The starting design is a helical minibinder of 63 residues, and the predictions give it no settled position on its target, a RiboL-PSP-HEPN domain-containing protein from an unclassified Boseongicola. Every structure and outcome described here is computed, and none is measured.

Target sequence, possibly one domain of the protein: MSKLAMLELCGWIEVSMDDCILRASIRVLKDEGNRRRLEEKVLRNYGFEYERHFKSMMIQVFGLWGFGKIFRSVDATIAARFSSELGRLKTKRNTLAHTYTPGVTEEYDAPSAALGSFAIVKSGLQAYDSAIRKHF

Starting design: MSIVEKAEELLKSVEGELPPEMVESFEKDLEDVKKSRSRKIKMRGAFVIFYLILSYIKEKKNQ

Predicted structure:
């Protein structure tokens, strides 16, 4: 079970992060050229890590002080669980990418754990989207 | 039939085999996914939920 489900979950996270940032960029970046450049950089930067991808994109769009306002508006528990779960999922995805190793037993999430992962990430994305819309 | 409709039908057909809190969680996840205006996000989210439901039922039957 669920190499396919894990890969689809990771893909969903990536497109959801991109969508959140791209929708906000229309409201914040007035210069069409800058919006297009961000779109090219965002869409080519594969991944869903908090620090490396999501936070970085928010800082690029809203600036460091803008990010600070957004982050302070997100419930600390939701933000911490979100960041931690993205790291855990990154590790699991990397393990799945090395499935070419014969004889190595891979540990897949139980269905209830995968459901929890979806819920944690969904909650975090909703919280960040709401905070972005509140300030921008 | 869309993947969203397929996920809803699957959940309905197996809800008696799932803990009530899990049914409620899947229902909420499906409703939240349906609210997305992005077709990509909606379809991918619904597929994840559909596959999670199938995976749980499969694991339960193997007990």
């Amino acid at each position: 079970m669920s190499k396919l489900a894990m890969l689809e979950l990771c893909g969903w996270i990536e497109v959801s992060m991109d969508d959140c940032i791209l929708r906000a960029s229309i409201r914040v970046l007035k210069d069409e050229g800058n919006r297009r450049r961000l779109e090219e950089k965002v869409l080519r930067n594969y991944g869903f890590e908090y620090e490396r991808h999501f936070k970085s994109m928010m800082i690029q769009v809203f600036g460091l002080w803008g990010f600070g306002k957004i982050f302070r508006s997100v419930d600390a528990t939701i933000a911490a669980r979100f960041s931690s779960e993205l790291g855990r999922l990154k590790t699991k995805r990397n393990t799945l990418a090395h499935t070419y190793t014969p004889g190595v037993t891979e540990e897949y999430d139980a269905p209830s754990a995968a459901l929890g992962s979806f819920a944690i990430v969904k909650s975090g994305l909703q919280a960040y989207d709401s905070a972005i819309r509140k300030h921008f | 039939m869309s993947i969203v409709e397929k996920a809803e039908e699957l959940l309905k057909s197996v809800e008696g085999e799932l803990p009530p809190e899990m049914v409620e969680s899947f229902e909420k996840d499906l409703e939240d996914v349906k609210k997305s205006r992005s077709r990509k996000i909606k379809m991918r989210g619904a597929f994840v939920i559909f596959y999670l439901i199938l995976s749980y039922i499969k694991e339960k039957k193997n007990q």

Each round mutates the binder and compares the result with the best design so far.

## Round 1

Problem: What does E59I, in helix 3, do to the starting design?

Solution: It scores about level with the start and is not kept. I59 lies against target P111, but trading a charge for this hydrophobic contact brings no evident benefit.

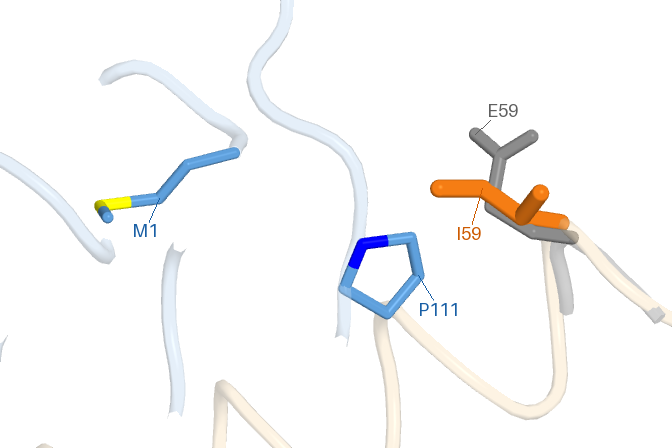
E59I near target M1 and P111, with the old side chain gray, the new one orange and target residues blue, as in all close-ups. Each close-up shows one of several predicted models, with close polar atoms joined by dashes; the text goes by what most predictions agree on, which may be fewer bonds.

## Round 2

Problem: How does the design fare with S25L in helix 2 and L52I in helix 3?

Solution: Predicted affinity increases greatly, and both mutations are carried forward. The binder now has a defined pose, with L25 against target L115 and I52 among target P111, A114 and L115. Both side chains suit this nonpolar patch, though the round cannot divide the credit.

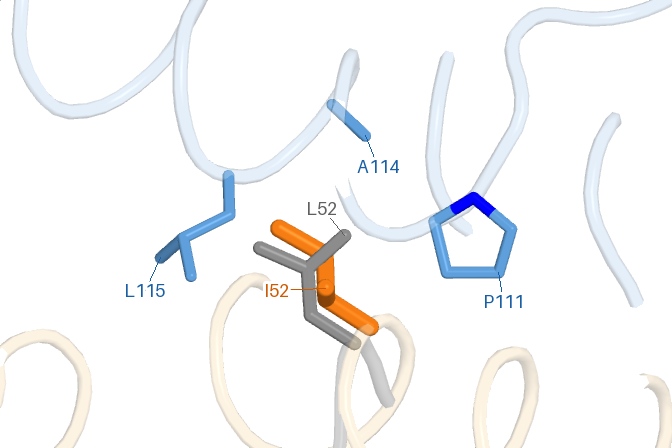
L52I with target P111, A114 and L115.

## Round 3

Problem: What follows from I41H and Y56F, both in helix 3?

Solution: The variant scores far below the best design so far. I41 had rested on target V15, S16 and D19, and Y56 on target P111; now the pose is uncertain. Polar histidine may be a poor partner for valine, but either mutation could be responsible.

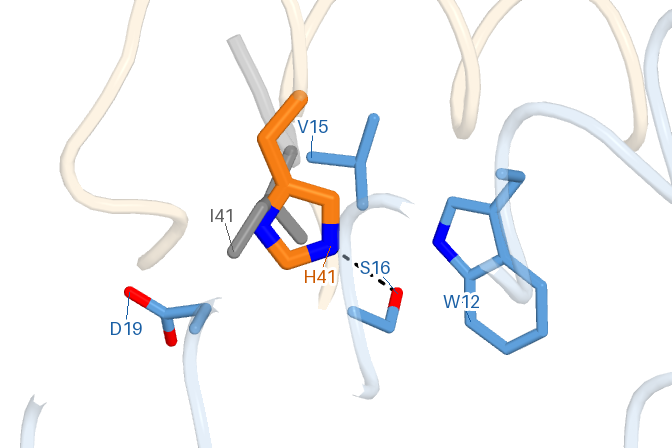
I41H with target W12, V15, S16 and D19.

## Round 4

Problem: What happens with Y56A alone?

Solution: The modelled interaction gets stronger, and A56 is kept. Alanine touches target P111 just as tyrosine did. The ring is evidently unnecessary, and a methyl group may let the helix settle more comfortably.

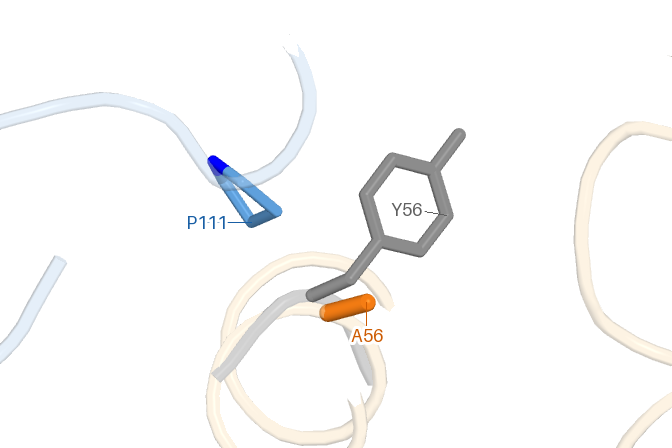
Y56A beside target P111.

## Round 5

Problem: How do R44P and I49K, in helix 3, affect the design?

Solution: They are expected to reduce affinity sharply. R44 had formed a salt bridge with target E8 and lain across G11, W12 and V15, while I49 met target F118. No reliable pose remains. Proline disrupts helices and lysine brings charge to a nonpolar contact, so both are suspects.

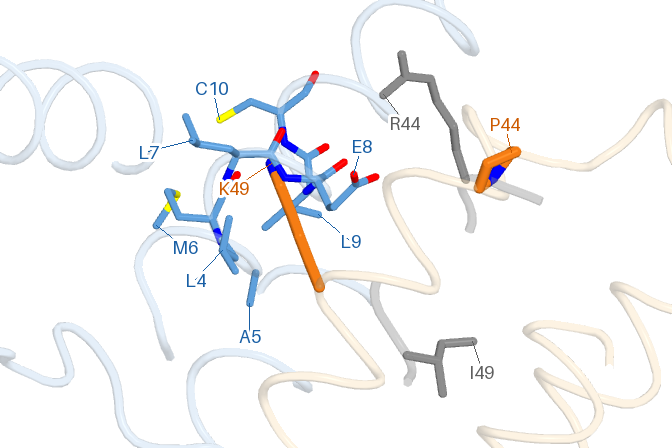
R44P and I49K, with the variant laid onto the earlier design's pose and target L4 through C10 drawn.

## Round 6

Problem: What does R44F do by itself?

Solution: It underperforms badly in silico, and the binder no longer docks convincingly. Phenylalanine cannot pair with target E8, and its rigid ring may fit poorly where arginine's flexible chain lay over target G11 and W12.

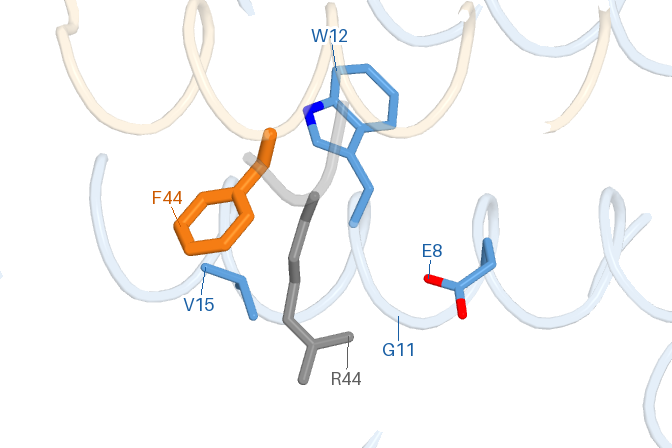
R44F with target E8, G11, W12 and V15.

## Round 7

Problem: What is the effect of F26Y, in helix 2?

Solution: Predicted affinity decreases steeply. Either ring contacts target L115, and binder V33 even gains a contact with target F118, so the contacts leave the drop unexplained. The added hydroxyl may be costly in nonpolar surroundings.

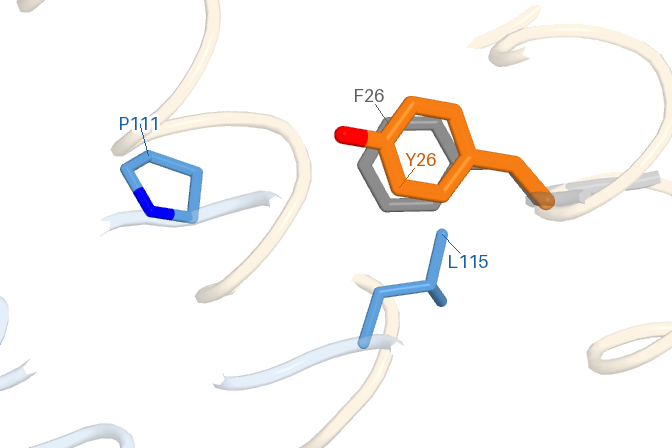
F26Y with target P111 and L115.

## Round 8

Problem: What comes of K28Q in helix 2 together with R37I in the following loop?

Solution: The modelled interaction gets much weaker. K28 had been near target K122 and R37 near target R23, both positive pairs. Q28 only grazes K122, and I37 has no stable partner. Removing repulsion would normally help, so these contacts do not account for the result.

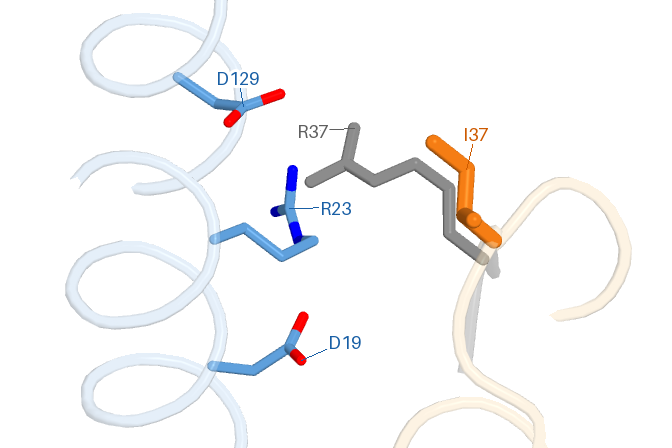
R37I with target D19, R23 and D129.

## Round 9

Problem: How does the design respond to F26L and D29A, in helix 2?

Solution: It outperforms the best design so far in silico, and both mutations stay. L26 keeps the contact with target L115. A29 still meets target F118, but the salt bridges from binder D29 and D32 to target K122 disappear, as does binder K28's closeness to that lysine. Binder V33 gains target F118, and binder V48 gains target W12. Better nonpolar packing plausibly outweighs the lost ion pairs.

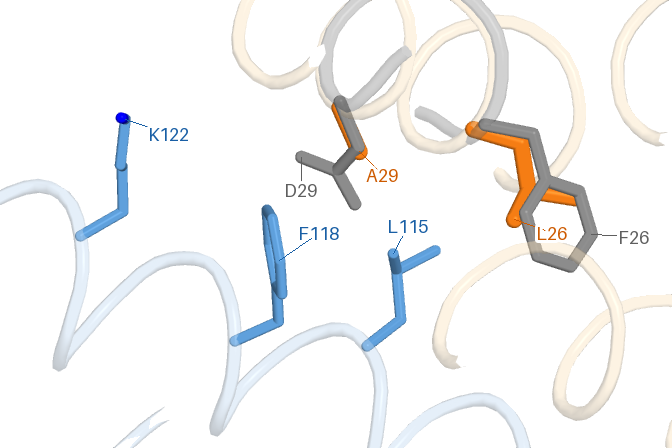
D29A and F26L with target L115, F118 and K122.

## Round 10

Problem: What does D32S, in helix 2, change?

Solution: Predicted affinity holds roughly steady, so D32 remains. Aspartate and serine both only brush target K122, suggesting that this charge now contributes little.

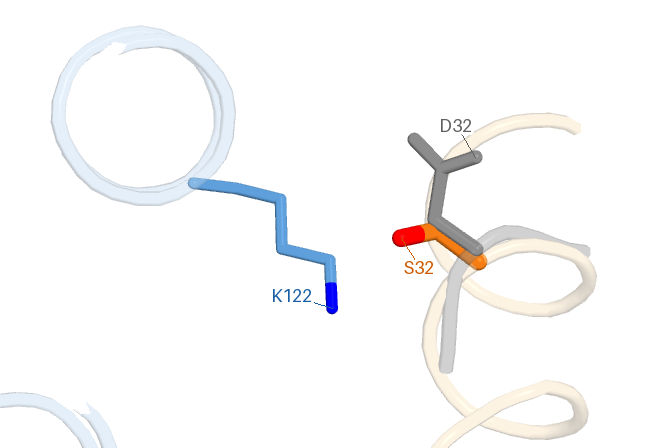
D32S near target K122.

## Round 11

Problem: What happens when helix 3 receives R44A and V48A?

Solution: The variant scores about the same and is not adopted. A44 keeps target W12 but loses G11 and the E8 salt bridge; A48 keeps target E8 and L9 but loses W12. Elsewhere, binder D32 and R37 gain contacts while L25, I49 and S55 lose theirs. The salt bridge is dispensable here, which suggests that R44F suffered from its ring's shape.

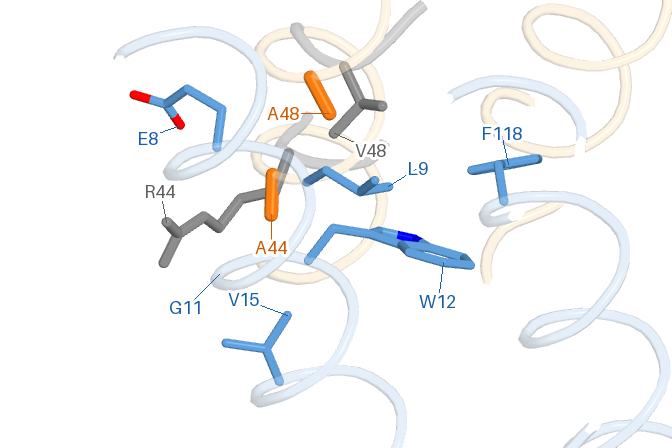
R44A and V48A with target E8, L9, G11, W12, V15 and F118.

## Round 12

Problem: How do M22K in helix 2 and I49H in helix 3 fare?

Solution: Predicted affinity decreases drastically. M22 had touched target P111 and I49 target F118, and the variant has no dependable pose. Both mutations bring polarity to hydrophobic contacts, so either could be the cause.

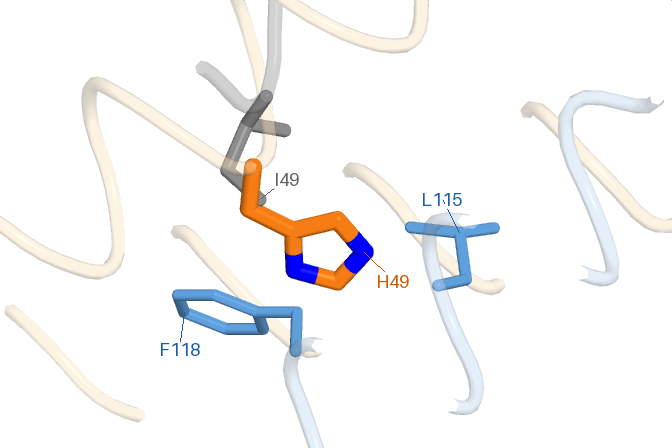
I49H with target L115 and F118.

## Round 13

Problem: What does I49Y do alone?

Solution: It is expected to reduce affinity greatly. Although tyrosine might seem a natural partner for target F118, the pose becomes uncertain. Lysine, histidine and tyrosine are all longer and more polar than isoleucine, so position 49 probably needs a compact hydrophobe, though only tyrosine is tested singly.

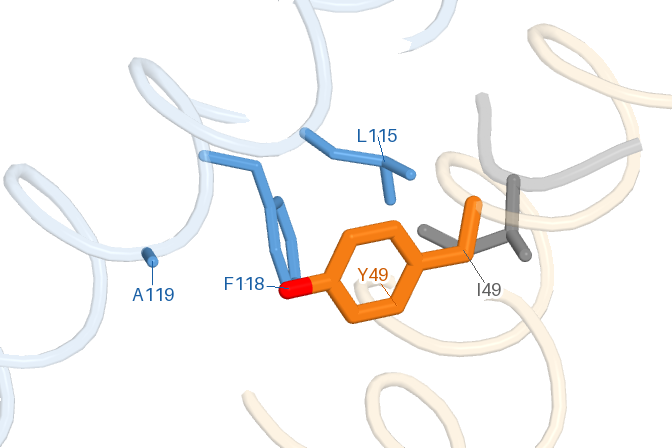
I49Y with target L115, F118 and A119.

## Round 14

Problem: What results from the reversion L26F combined with V48A?

Solution: The modelled interaction is essentially unchanged, and neither mutation is kept. F26 still meets target L115, while A48 keeps target E8 and L9 but leaves W12. Binder D32 and R37 gain contacts; I52 and S55 each lose one. Tolerance of phenylalanine hints that D29A drives the gain in round 9, but V48A clouds the comparison.

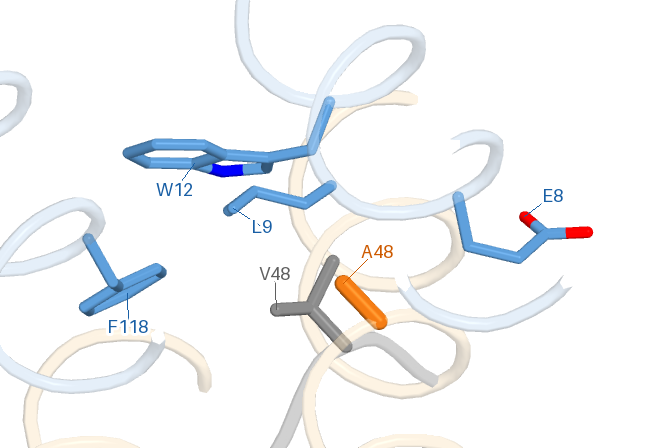
V48A with target E8, L9, W12 and F118.

## Round 15

Problem: What do M22D and D32A, in helix 2, do together?

Solution: They score far below the best design so far. D22 gives up methionine's contact with target P111 and scarcely reaches L115. A32 rests on target K122, and binder R44 loses its salt bridge to target E8. Since position 32 tolerates serine, the charge at 22 is the likelier cause.

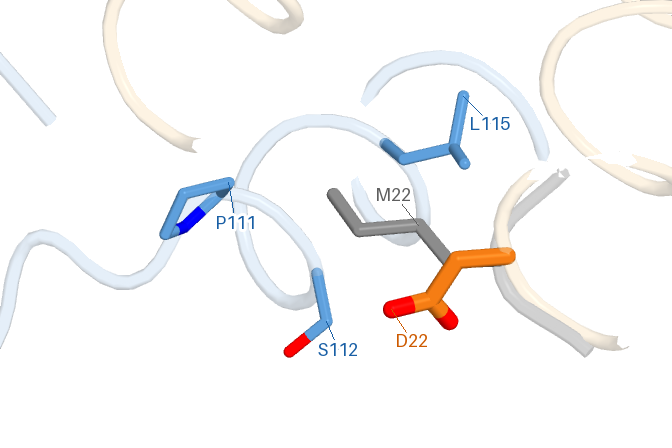
M22D with target P111, S112 and L115.

## Round 16

Problem: What is the effect of K40R, in helix 3?

Solution: No appreciable change in affinity is expected, and K40 stays. Both positive side chains only skim target V15, as suits a peripheral position. A new contact between binder R37 and target R23 brings no apparent gain.

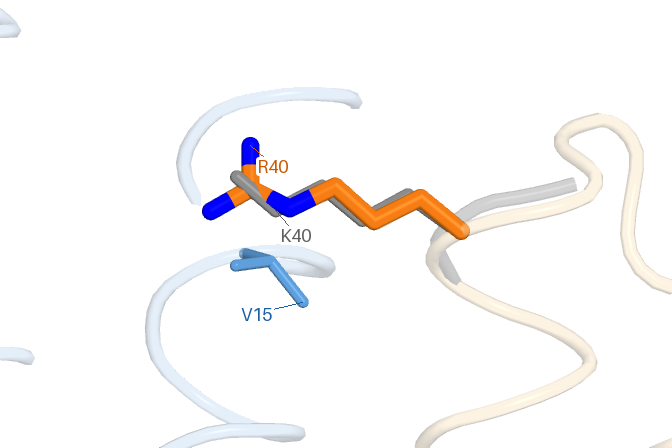
K40R near target V15.

## Round 17

Problem: How does the reversion L25S fare?

Solution: It performs about equally in silico, so L25 is retained. Serine still touches target L115. Leucine's bulk seems unnecessary, pointing to L52I as the main contributor in round 2, although the surrounding design has since changed.

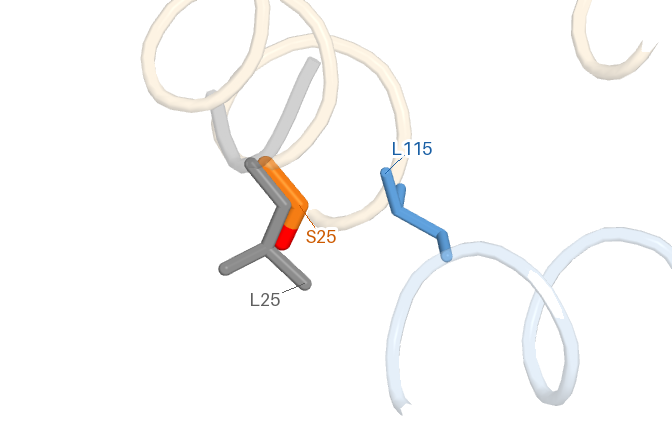
L25S beside target L115.

## Round 18

Problem: What follows from I52M, in helix 3?

Solution: The modelled interaction gets far weaker. M52 keeps target A114 and L115 but loses P111. Binder L25, V48 and I49 also lose their contacts with target L115, W12 and F118, respectively. Isoleucine's branch close to the backbone may seat the helix in a way that neither methionine nor the original leucine can.

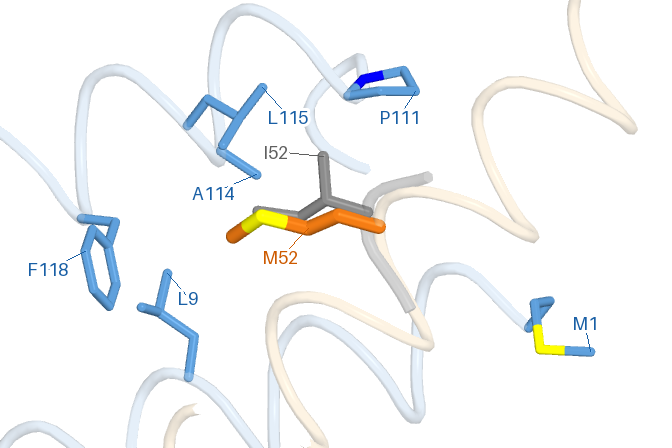
I52M with target M1, L9, P111, A114, L115 and F118.

## Round 19

Problem: What does S55Q, in helix 3, do?

Solution: Predicted affinity decreases, and S55 stays. Glutamine keeps the contact with target P111, adds S2 and forms a hydrogen bond to the backbone of target D109, but binder I49 loses target F118. The longer side chain may nudge the helix away from more valuable packing.

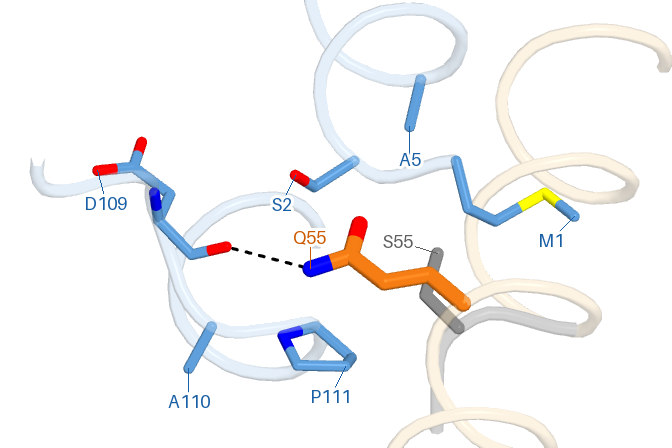
S55Q with target M1, S2, A5, D109, A110 and P111.

## What the predictions favor

The overall best is the round 9 design, carrying S25L, F26L, D29A, L52I and Y56A. It scores far above the start and has a confidently predicted interface.

Final design: MSIVEKAEELLKSVEGELPPEMVELLEKALEDVKKSRSRKIKMRGAFVIFYIILSAIKEKKNQ

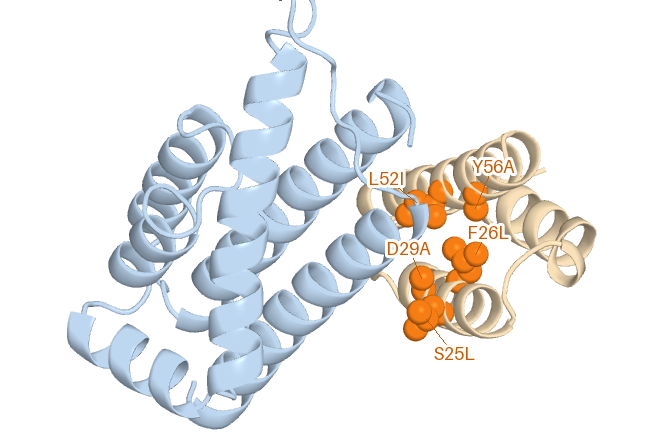
The whole final complex, with the target pale blue, the binder pale orange and side chains that differ from the start as orange spheres.

The predictions favor close nonpolar packing on target P111, A114, L115 and F118. The clearest preferences are for binder isoleucines at 52 and 49. These are supported by methionine at 22, leucine or phenylalanine at 26, alanine at 29 and valine at 33. Near target P111, small side chains are favored at binder positions 55 and 56.

Binder I41, R44, F47, V48 and Y51 cover a second stretch of the target, from L4 to D19. Isoleucine is the safer choice at 41, while 44 and 48 tolerate alanine together. Binder positions 25, 32 and 40 accept the single substitutions tried, and salt bridges to target E8 and K122 appear optional.

The models argue against tyrosine at binder positions 26 and 49, phenylalanine at 44, methionine at 52 and glutamine at 55. Less certainly, they disfavor charge at 22 or 49, proline at 44, and replacing K28 and R37 together.